# A nanobody against a Corynebacterium HNH motif protein

The target was a Corynebacterium protein containing an HNH endonuclease signature motif, or possibly one domain of it: MDQAAMRVSPAYSTPPLIGAYVEGRDGVCRWPGCNRPAFSCQKDHRIDFSEGGKTTAGNLASLCQHHHNIKTDRSAFYIMDPHSGDIVWLFQDGRWEYDEPQGPLATKNKNWALTVAQAIAARRRNAAKERTDT

The starting binder was a nanobody of 120 residues: EVQLVESGGGLVQPGGSLRLSCTTSTSGRLVYNMGWYRQAPGKQRELVASIIIFGSTDYADSMKGRFTISRDNARNTVFLEMNNLTTEDTAVYYCNAEAINVAGEEGDYWGQGTQVTVSS

Backbone model:
Amino acid sequence: MDQAAMRVSPAYSTPPLIGAYVEGRDGVCRWPGCNRPAFSCQKDHRIDFSEGGKTTAGNLASLCQHHHNIKTDRSAFYIMDPHSGDIVWLFQDGRWEYDEPQGPLATKNKNWALTVAQAIAARRRNAAKERTDT
Amino acid sequence: EVQLVESGGGLVQPGGSLRLSCTTSTSGRLVYNMGWYRQAPGKQRELVASIIIFGSTDYADSMKGRFTISRDNARNTVFLEMNNLTTEDTAVYYCNAEAINVAGEEGDYWGQGTQVTVSS
């Protein structure tokens, strides 16, 4: 499974090997408290593919259709550490929650300083695009 | 609105210890970085220590080993434990917080400062 964790795909769609690793890491949907099995979830890019985010296990999180839609409509966002798969969610009401992957392939190796810097840069770019689209 | 409330400053003898704390109130924001800066009379403000949400720390070289930063992420509270203080540590200490909301709007916020005086 370590080789799947290191694979990089140039395509947006998720190759089966990478998908299987992400499912084995996550166990369930990464929305806090959701128990939908990861194998029935979509694979969400933590850094958008259009912004240079690659299709790698470290850039994918399992979200069921319901919670994927909520994230896509910008009612919530998350920052995921690509090594551990740990996630912090921020919701519109200002709550945040920390979520750990529940599958057997999860690791504890983290670099939150780099992870936060990457997430802030991506959010800044998206906010600028929205201002120009109005 | 974001407000920072600092406490723990005061007068202490050389070799003594102080614990600073700062609580950040936020609405709709994730506070992803908090820290302490200081400014002595006639000097520029300098980083003392900072801590990223979930524990990644950064210290100015001269403070390493004497000062410890820690953070309660649930309460958006940062602490600075200062040990083996010398007169060179006398300064106003400022709390800093960096935060972002779901729309990607960032903020950089500062406390009013708390005086630390090290004098025999």

The site combined a strand surface bearing F77, V88, L90, W96 and Y98 with a helical stretch bearing W112, A113, V116, I120, R123 and R124. At the start, the binder's CDR1 and CDR2 lay against hydrophobic residues of both, while CDR3 reached the arginines and the region around the target's Q92. Numbering is sequential along each chain and follows no antibody scheme.

All structures and binding effects here were model predictions, and experiments might show otherwise. Each mutant was made from the baseline, the best design up to that point, and compared with it.

## F to K at position 54

Binding under the swap of F to K at position 54 was predicted to be impaired. In CDR2, F54 had rested among the target's V88, W96, Y98 and W112, and the mutant could not be placed reliably. A charged, flexible lysine was probably a poor substitute for a flat ring in these largely aromatic surroundings.

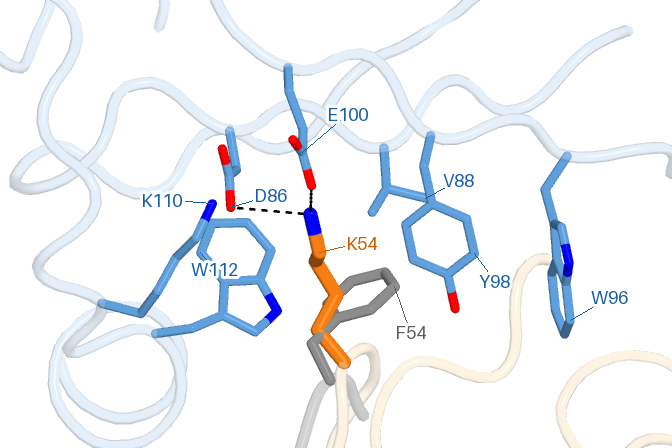
F to K at position 54 near the target's V88, W96, Y98 and W112, with the old side chain gray, the new one orange and target residues blue. Dashes in these pictures mark polar contacts in a single prediction; only those that persist from model to model count as bonds in the text.

## G to A at position 104

Changing G to A at position 104 rendered the binder less potent in the model and left its placement uncertain. This CDR3 glycine had only grazed the target's R123 and A127, so its contacts explained little. The loop may have needed a backbone shape that glycine adopts more easily.

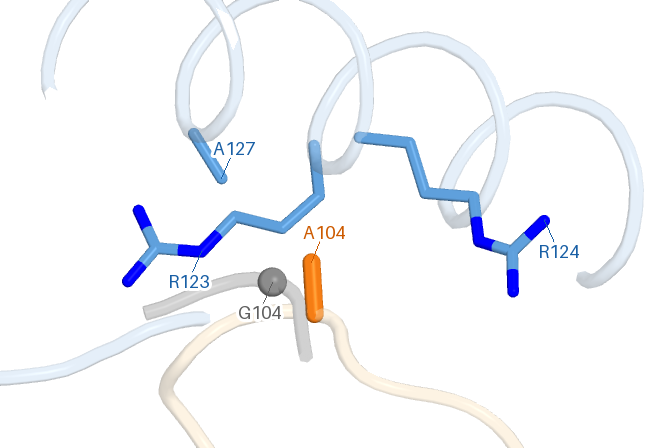
G to A at position 104, with the target's R123, R124 and A127.

## E to P at position 106

With E changed to P at position 106, the binder was expected to bind more strongly, and this mutant became the baseline. A salt bridge to the target's R124 gave way to nonpolar contact with I120. The binder's I100 and V102 also lost their hold on the target's R123, and V102 left F77. Proline may have compensated by restricting CDR3 to a useful shape.

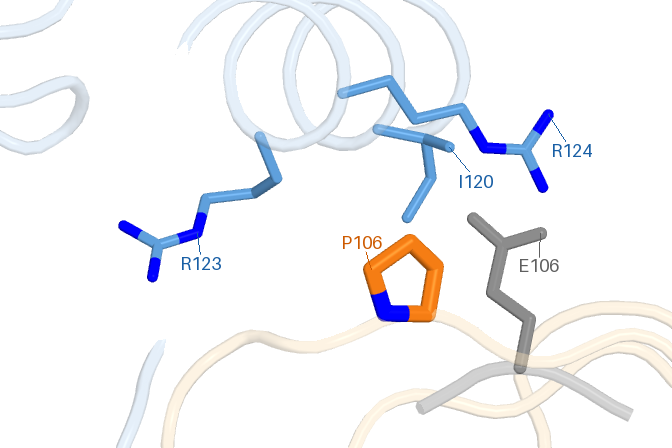
E to P at position 106, with the target's I120, R123 and R124.

## A to R at position 103

The binder was next altered from A to R at position 103. Its predicted grip tightened, and the swap was carried forward. Alanine had merely brushed the target's R74, whereas arginine lay against it. Like charges normally repel, but arginines can stack their flat ends, and the added contact may have outweighed the repulsion.

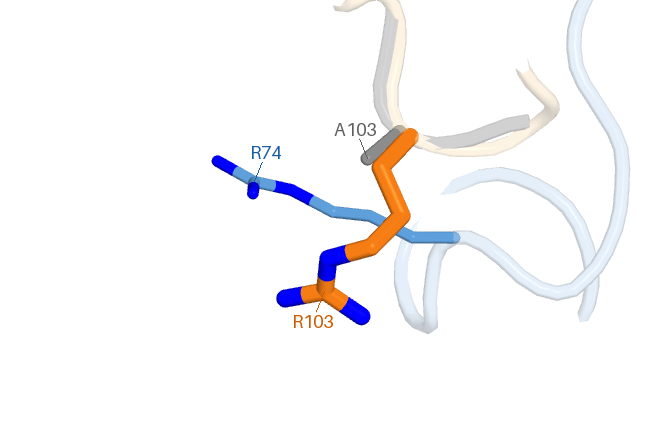
A to R at position 103, with the target's R74.

## P to Y at position 106

Substituting P with Y at position 106 greatly reduced predicted affinity. Tyrosine exchanged proline's contact with the target's I120 for a hydrogen bond to R124. The binder's E98 gained a salt bridge to R124 and its I52 reached V116, but its F54 lost W96 and its I100 lost I120. In this setting, the new bonds apparently did not repay the disturbed hydrophobic packing.

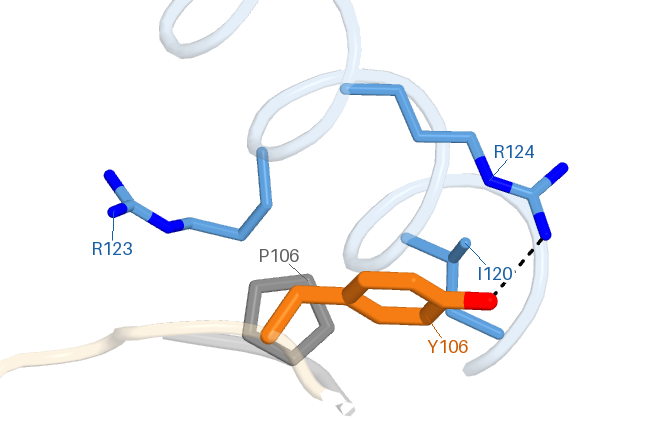
P to Y at position 106, with the target's I120, R123 and R124.

## I to P at position 52, F to Y at 54 and I to L at 100

Under I to P at position 52, F to Y at 54 and I to L at 100, predicted binding was severely impaired, with no dependable arrangement of the complex. I52 had touched the target's A113, F54 its aromatic cluster, and I100 its F77 and I120. Proline could have distorted CDR2, but no single swap could be blamed.

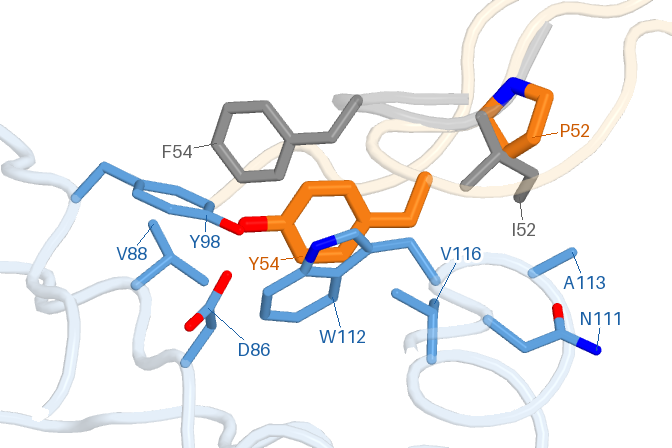
F to Y at position 54 and I to P at 52, laid onto the baseline's pose, with the target's V88, Y98, W112, A113 and V116.

## L to I at position 30, R to H at 103 and P to Q at 106

Together, L to I at position 30, R to H at 103 and P to Q at 106 made the modelled binder far less potent and its position unclear. The old residues had met the target's V88, L90 and W96, its R74, and its I120, respectively. The mutant reshaped a CDR1 contact and undid both earlier gains, and these effects could not be separated.

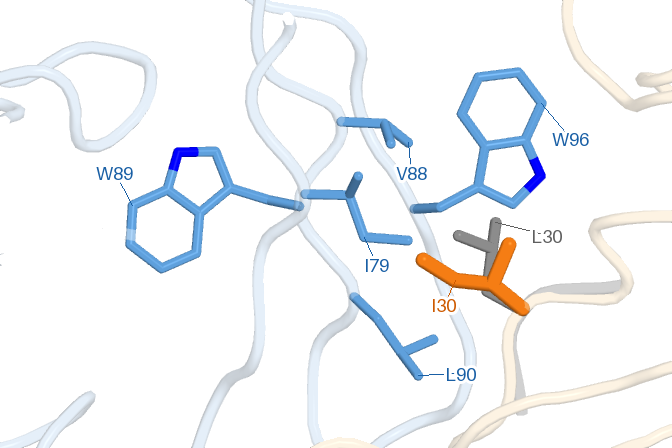
L to I at position 30, laid onto the baseline's pose, with the target's I79, V88, L90 and W96.

## I to N at position 52

Edited from I to N at position 52, the binder was expected to bind much less strongly, and the model settled on no convincing complex. I52 had contacted the target's A113, between W112 and V116. An amide probably suited this nonpolar patch poorly because it needs hydrogen-bonding partners when shielded from water.

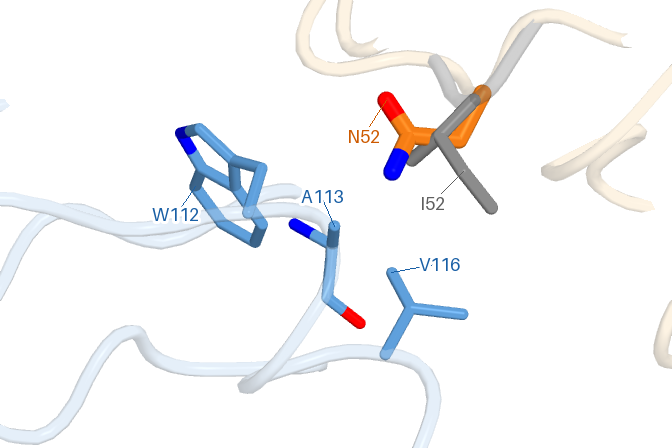
I to N at position 52, laid onto the baseline's pose, with the target's W112, A113 and V116.

## L to F at position 30, Y to L at 32 and I to R at 52

The binder received L to F at position 30, Y to L at 32 and I to R at 52. Its computed grip loosened sharply, and its orientation became doubtful. L30 had rested on the target's strands, Y32 on V116 and I120, and I52 on A113. Extra bulk at 30 or charge at 52 might have interfered, though no swap was tested alone.

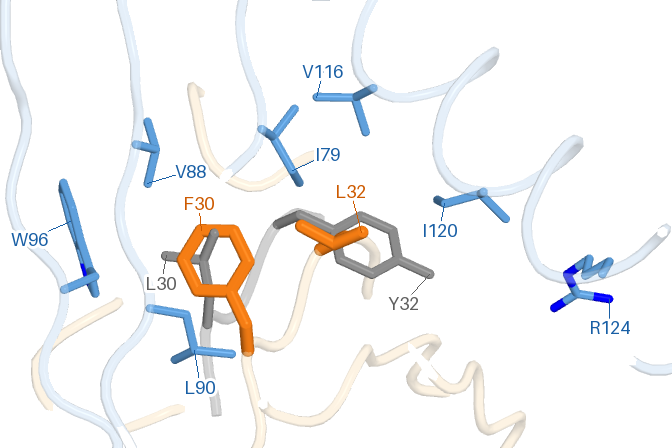
L to F at position 30 and Y to L at 32, with the target's V88, L90, W96, V116 and I120.

## G to S at position 28

The substitution of G with S at position 28 cut predicted affinity steeply and gave no trustworthy pose. This CDR1 glycine had skimmed the target's L90, Q92 and G94. Such faint contacts did not explain the loss, which may have reflected limited room or a need for glycine's backbone freedom.

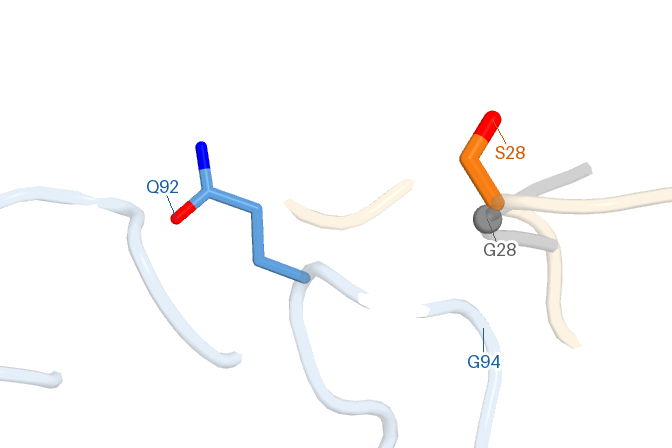
G to S at position 28, with the target's Q92 and G94.

## V to F at position 102

Modelled binding was impaired by V to F at position 102. The ring kept valine's contacts with the target's L90, F91 and Q92 and added R74 and S75, but the binder's R103 lost R74. The larger side chain seemed to displace a useful neighbor, so broader contact at one position brought no net gain.

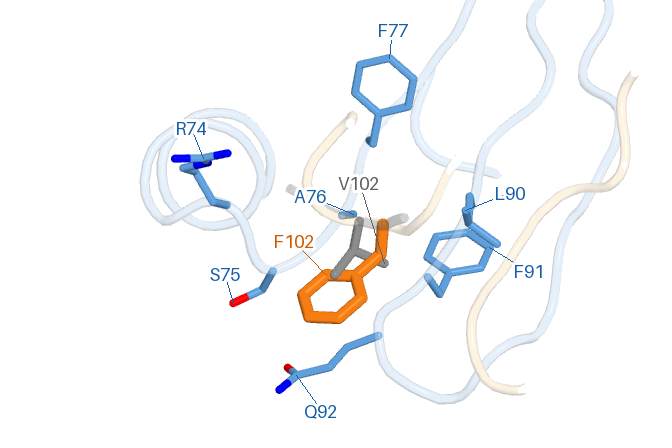
V to F at position 102, with the target's R74, S75, L90, F91 and Q92.

## F to S at position 54

Changing F to S at position 54 left the binder far less potent by prediction, without a credible binding geometry. Serine was presumably too small and polar to cover the target's V88, W96, Y98 and W112. Like the lysine mutant, it pointed to a need for a large hydrophobic group here.

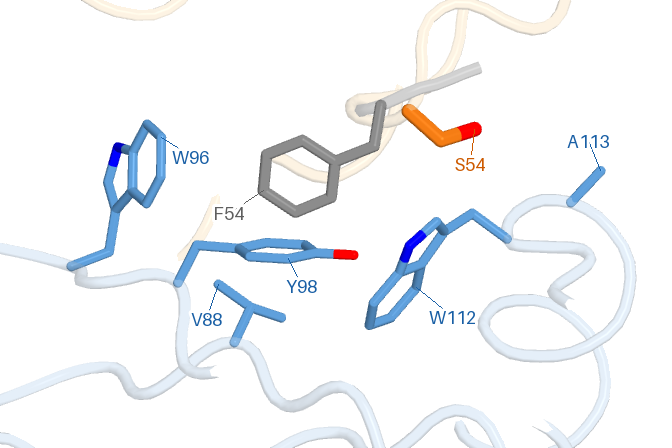
F to S at position 54, laid onto the baseline's pose, with the target's V88, W96, Y98 and W112.

## Y to L at position 32, E to F at 98 and D to E at 108

With Y to L at position 32, E to F at 98 and D to E at 108, the binder was expected to bind more strongly, and all three swaps entered the baseline. Y32 had lain on the target's V116 and I120, whereas L32 met I79. Neither old acidic residue had made steady contact. Now F98 covered the target's A119, I120 and R123, and the longer E108 formed a salt bridge with R124.

Elsewhere, the binder's N33 reached the target's I120, its framework Y37 hydrogen-bonded to R124, and its I52 gained V116. Its I100 and P106 left I120, and its N73 left W96. Pairing an aromatic ring on the helix with an acid near the arginine plausibly helped, but the credit belonged to the set.

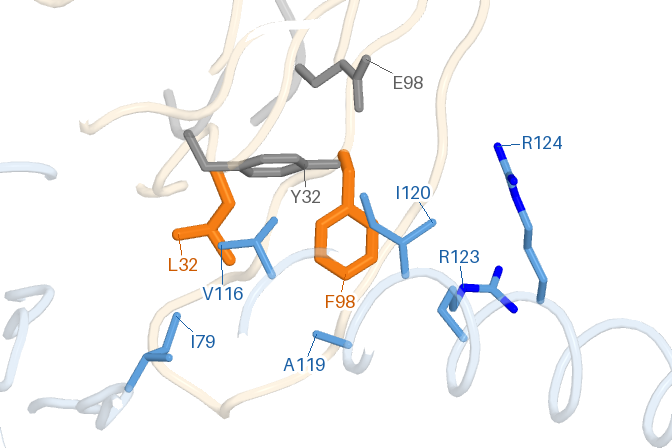
Y to L at position 32 and E to F at 98, with the target's I79, V116, A119, I120, R123 and R124.

## P to Y at position 106, beside F98 and E108

The new baseline was altered from P to Y at position 106. Its predicted grip stayed about the same, and proline was retained. Both residues touched the target's R123 and hydrogen-bonded to it through the backbone, and tyrosine added A119. The swap that had been so costly earlier was now tolerated, perhaps because position 106 no longer supplied contact with I120.

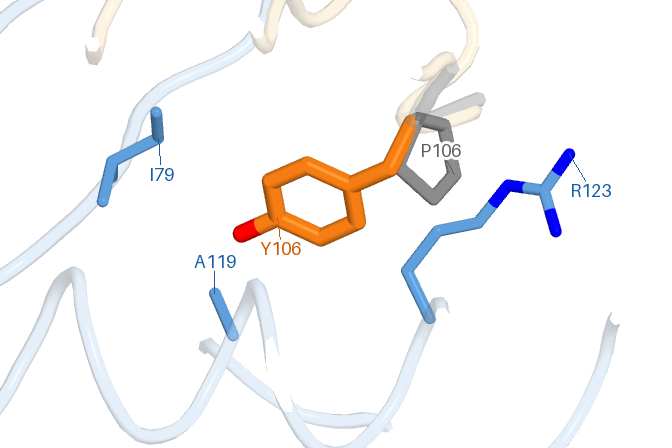
P to Y at position 106, with the target's I79, A119 and R123.

## I to N at position 52, beside L32 and F98

In this background, substituting I with N at position 52 reduced computed affinity. Isoleucine had met the target's W112 and V116, and asparagine kept only V116. The binder's S56 gained A113, while its P106 lost the hydrogen bond to R123. The penalty was milder than before, possibly because the remodelled interface offered more support, but isoleucine was still favored.

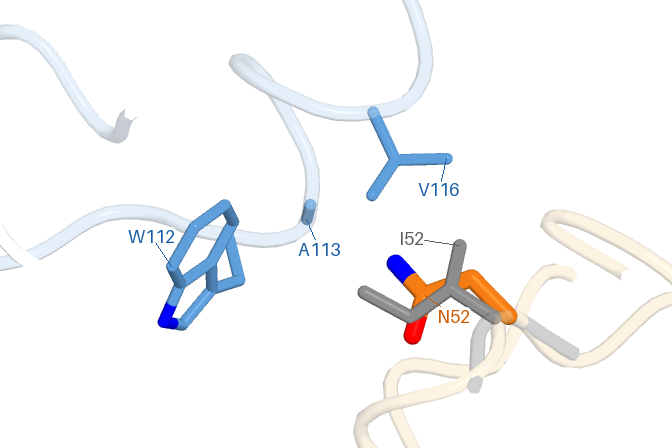
I to N at position 52, with the target's W112, A113 and V116.

## F to E at position 98, P to E at 106 and G to S at 107

Under F to E at position 98, P to E at 106 and G to S at 107, predicted binding was impaired. E98 kept the target's I120 and formed a salt bridge with R124, but gave up A119 and R123. E106 touched R123 without the backbone hydrogen bond, and S107 lost glycine's faint contact there. The binder's L32 gained I120 and its I52 gained A113, while its Y37 lost R124. Added negative charge seemed insufficient to replace what the set removed.

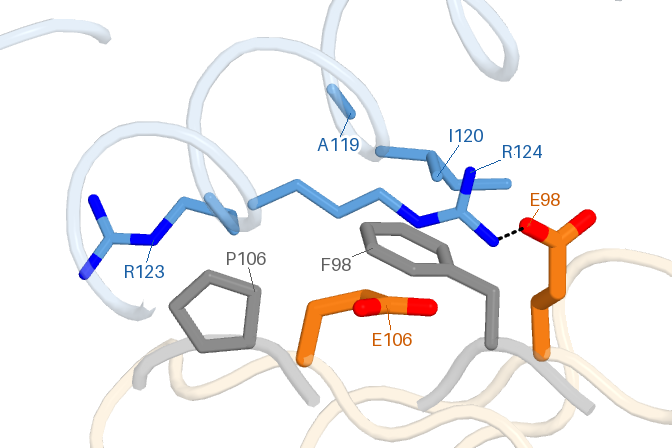
F to E at position 98 and P to E at 106, with the target's A119, I120, R123 and R124.

## G to H at position 28, I to V at 53 and G to I at 104

Combining G to H at position 28, I to V at 53 and G to I at 104 made the binder much less potent in the model. I53 had rested on the target's W96 and the glycines had lightly met the target, yet none of the replacements held a steady contact. The binder's L30, I100 and R103 also lost V88, I79 and R74, respectively. Replacing the glycines may have reshaped both loops, although the shorter valine could also have contributed.

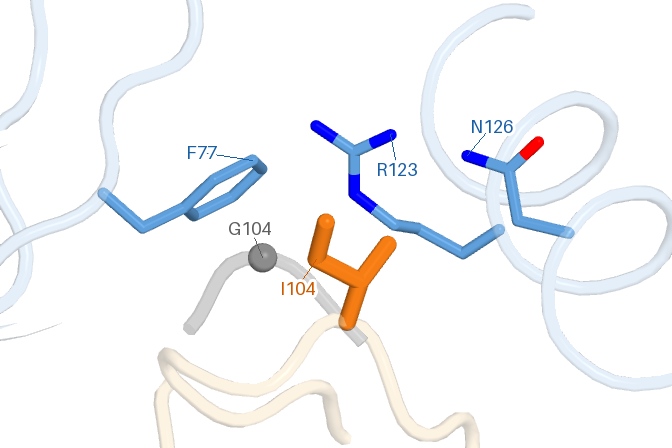
G to I at position 104, with the target's F77, R123 and N126.

## I to S at position 52, V to I at 102 and G to A at 104

Given I to S at position 52, V to I at 102 and G to A at 104, the binder was expected to bind far less strongly and found no reliable placement. I52 had contacted the target's W112 and V116, V102 its A76, L90 and Q92, and G104, faintly, its F77. Polarity at 52, bulk at 102 and alanine at 104 each echoed an earlier setback, but their shares remained unknown.

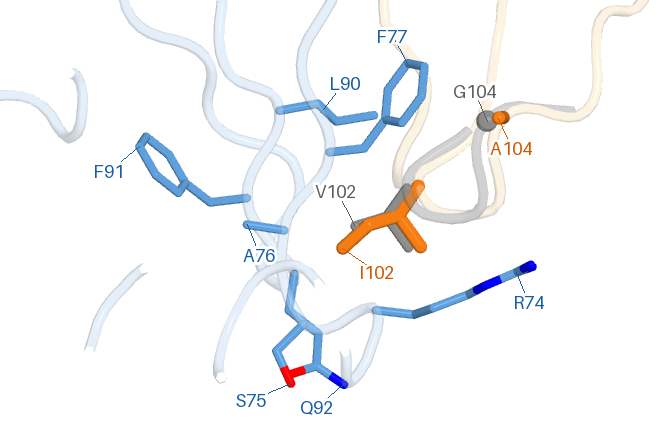
V to I at position 102 and G to A at 104, with the target's A76, F77, L90 and Q92.

## What the predictions favored

The best design carried L32, F98, R103, P106 and E108. It was predicted to bind far better than the starting nanobody, through a confidently modelled interface.

Its sequence was: EVQLVESGGGLVQPGGSLRLSCTTSTSGRLVLNMGWYRQAPGKQRELVASIIIFGSTDYADSMKGRFTISRDNARNTVFLEMNNLTTEDTAVYYCNAFAINVRGEPGEYWGQGTQVTVSS

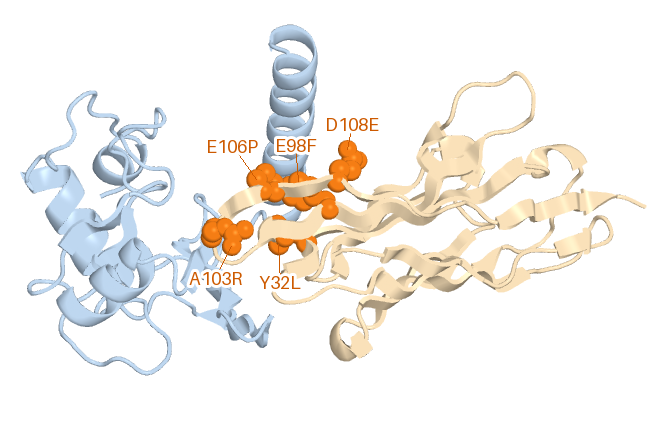
The final complex, with the target pale blue, the binder pale orange and side chains that differ from the start as orange spheres.

The predictions favored a hydrophobic core, with the binder's F54 among the target's V88, Y98 and W112, and its I52 against W112 and V116. The binder's L30, L32, I53 and I100 covered the target's strands, though none was tested alone. In CDR3, a compact V102 by the target's L90 and Q92 was preferred, with R103 beside R74.

Along the target's helix, the favored combination placed an aromatic F98 over A119, I120 and R123, with acidic E108 and the hydroxyl of Y37 engaging R124. Proline served at binder position 106, where tyrosine matched it only in the remodelled interface.

The predictions argued against polar or charged residues at binder positions 52 and 54, a bulky ring at 102, and replacing the glycines at 28 and 104. They also gave no reason to trade hydrophobic packing for extra salt bridges to the target's arginines.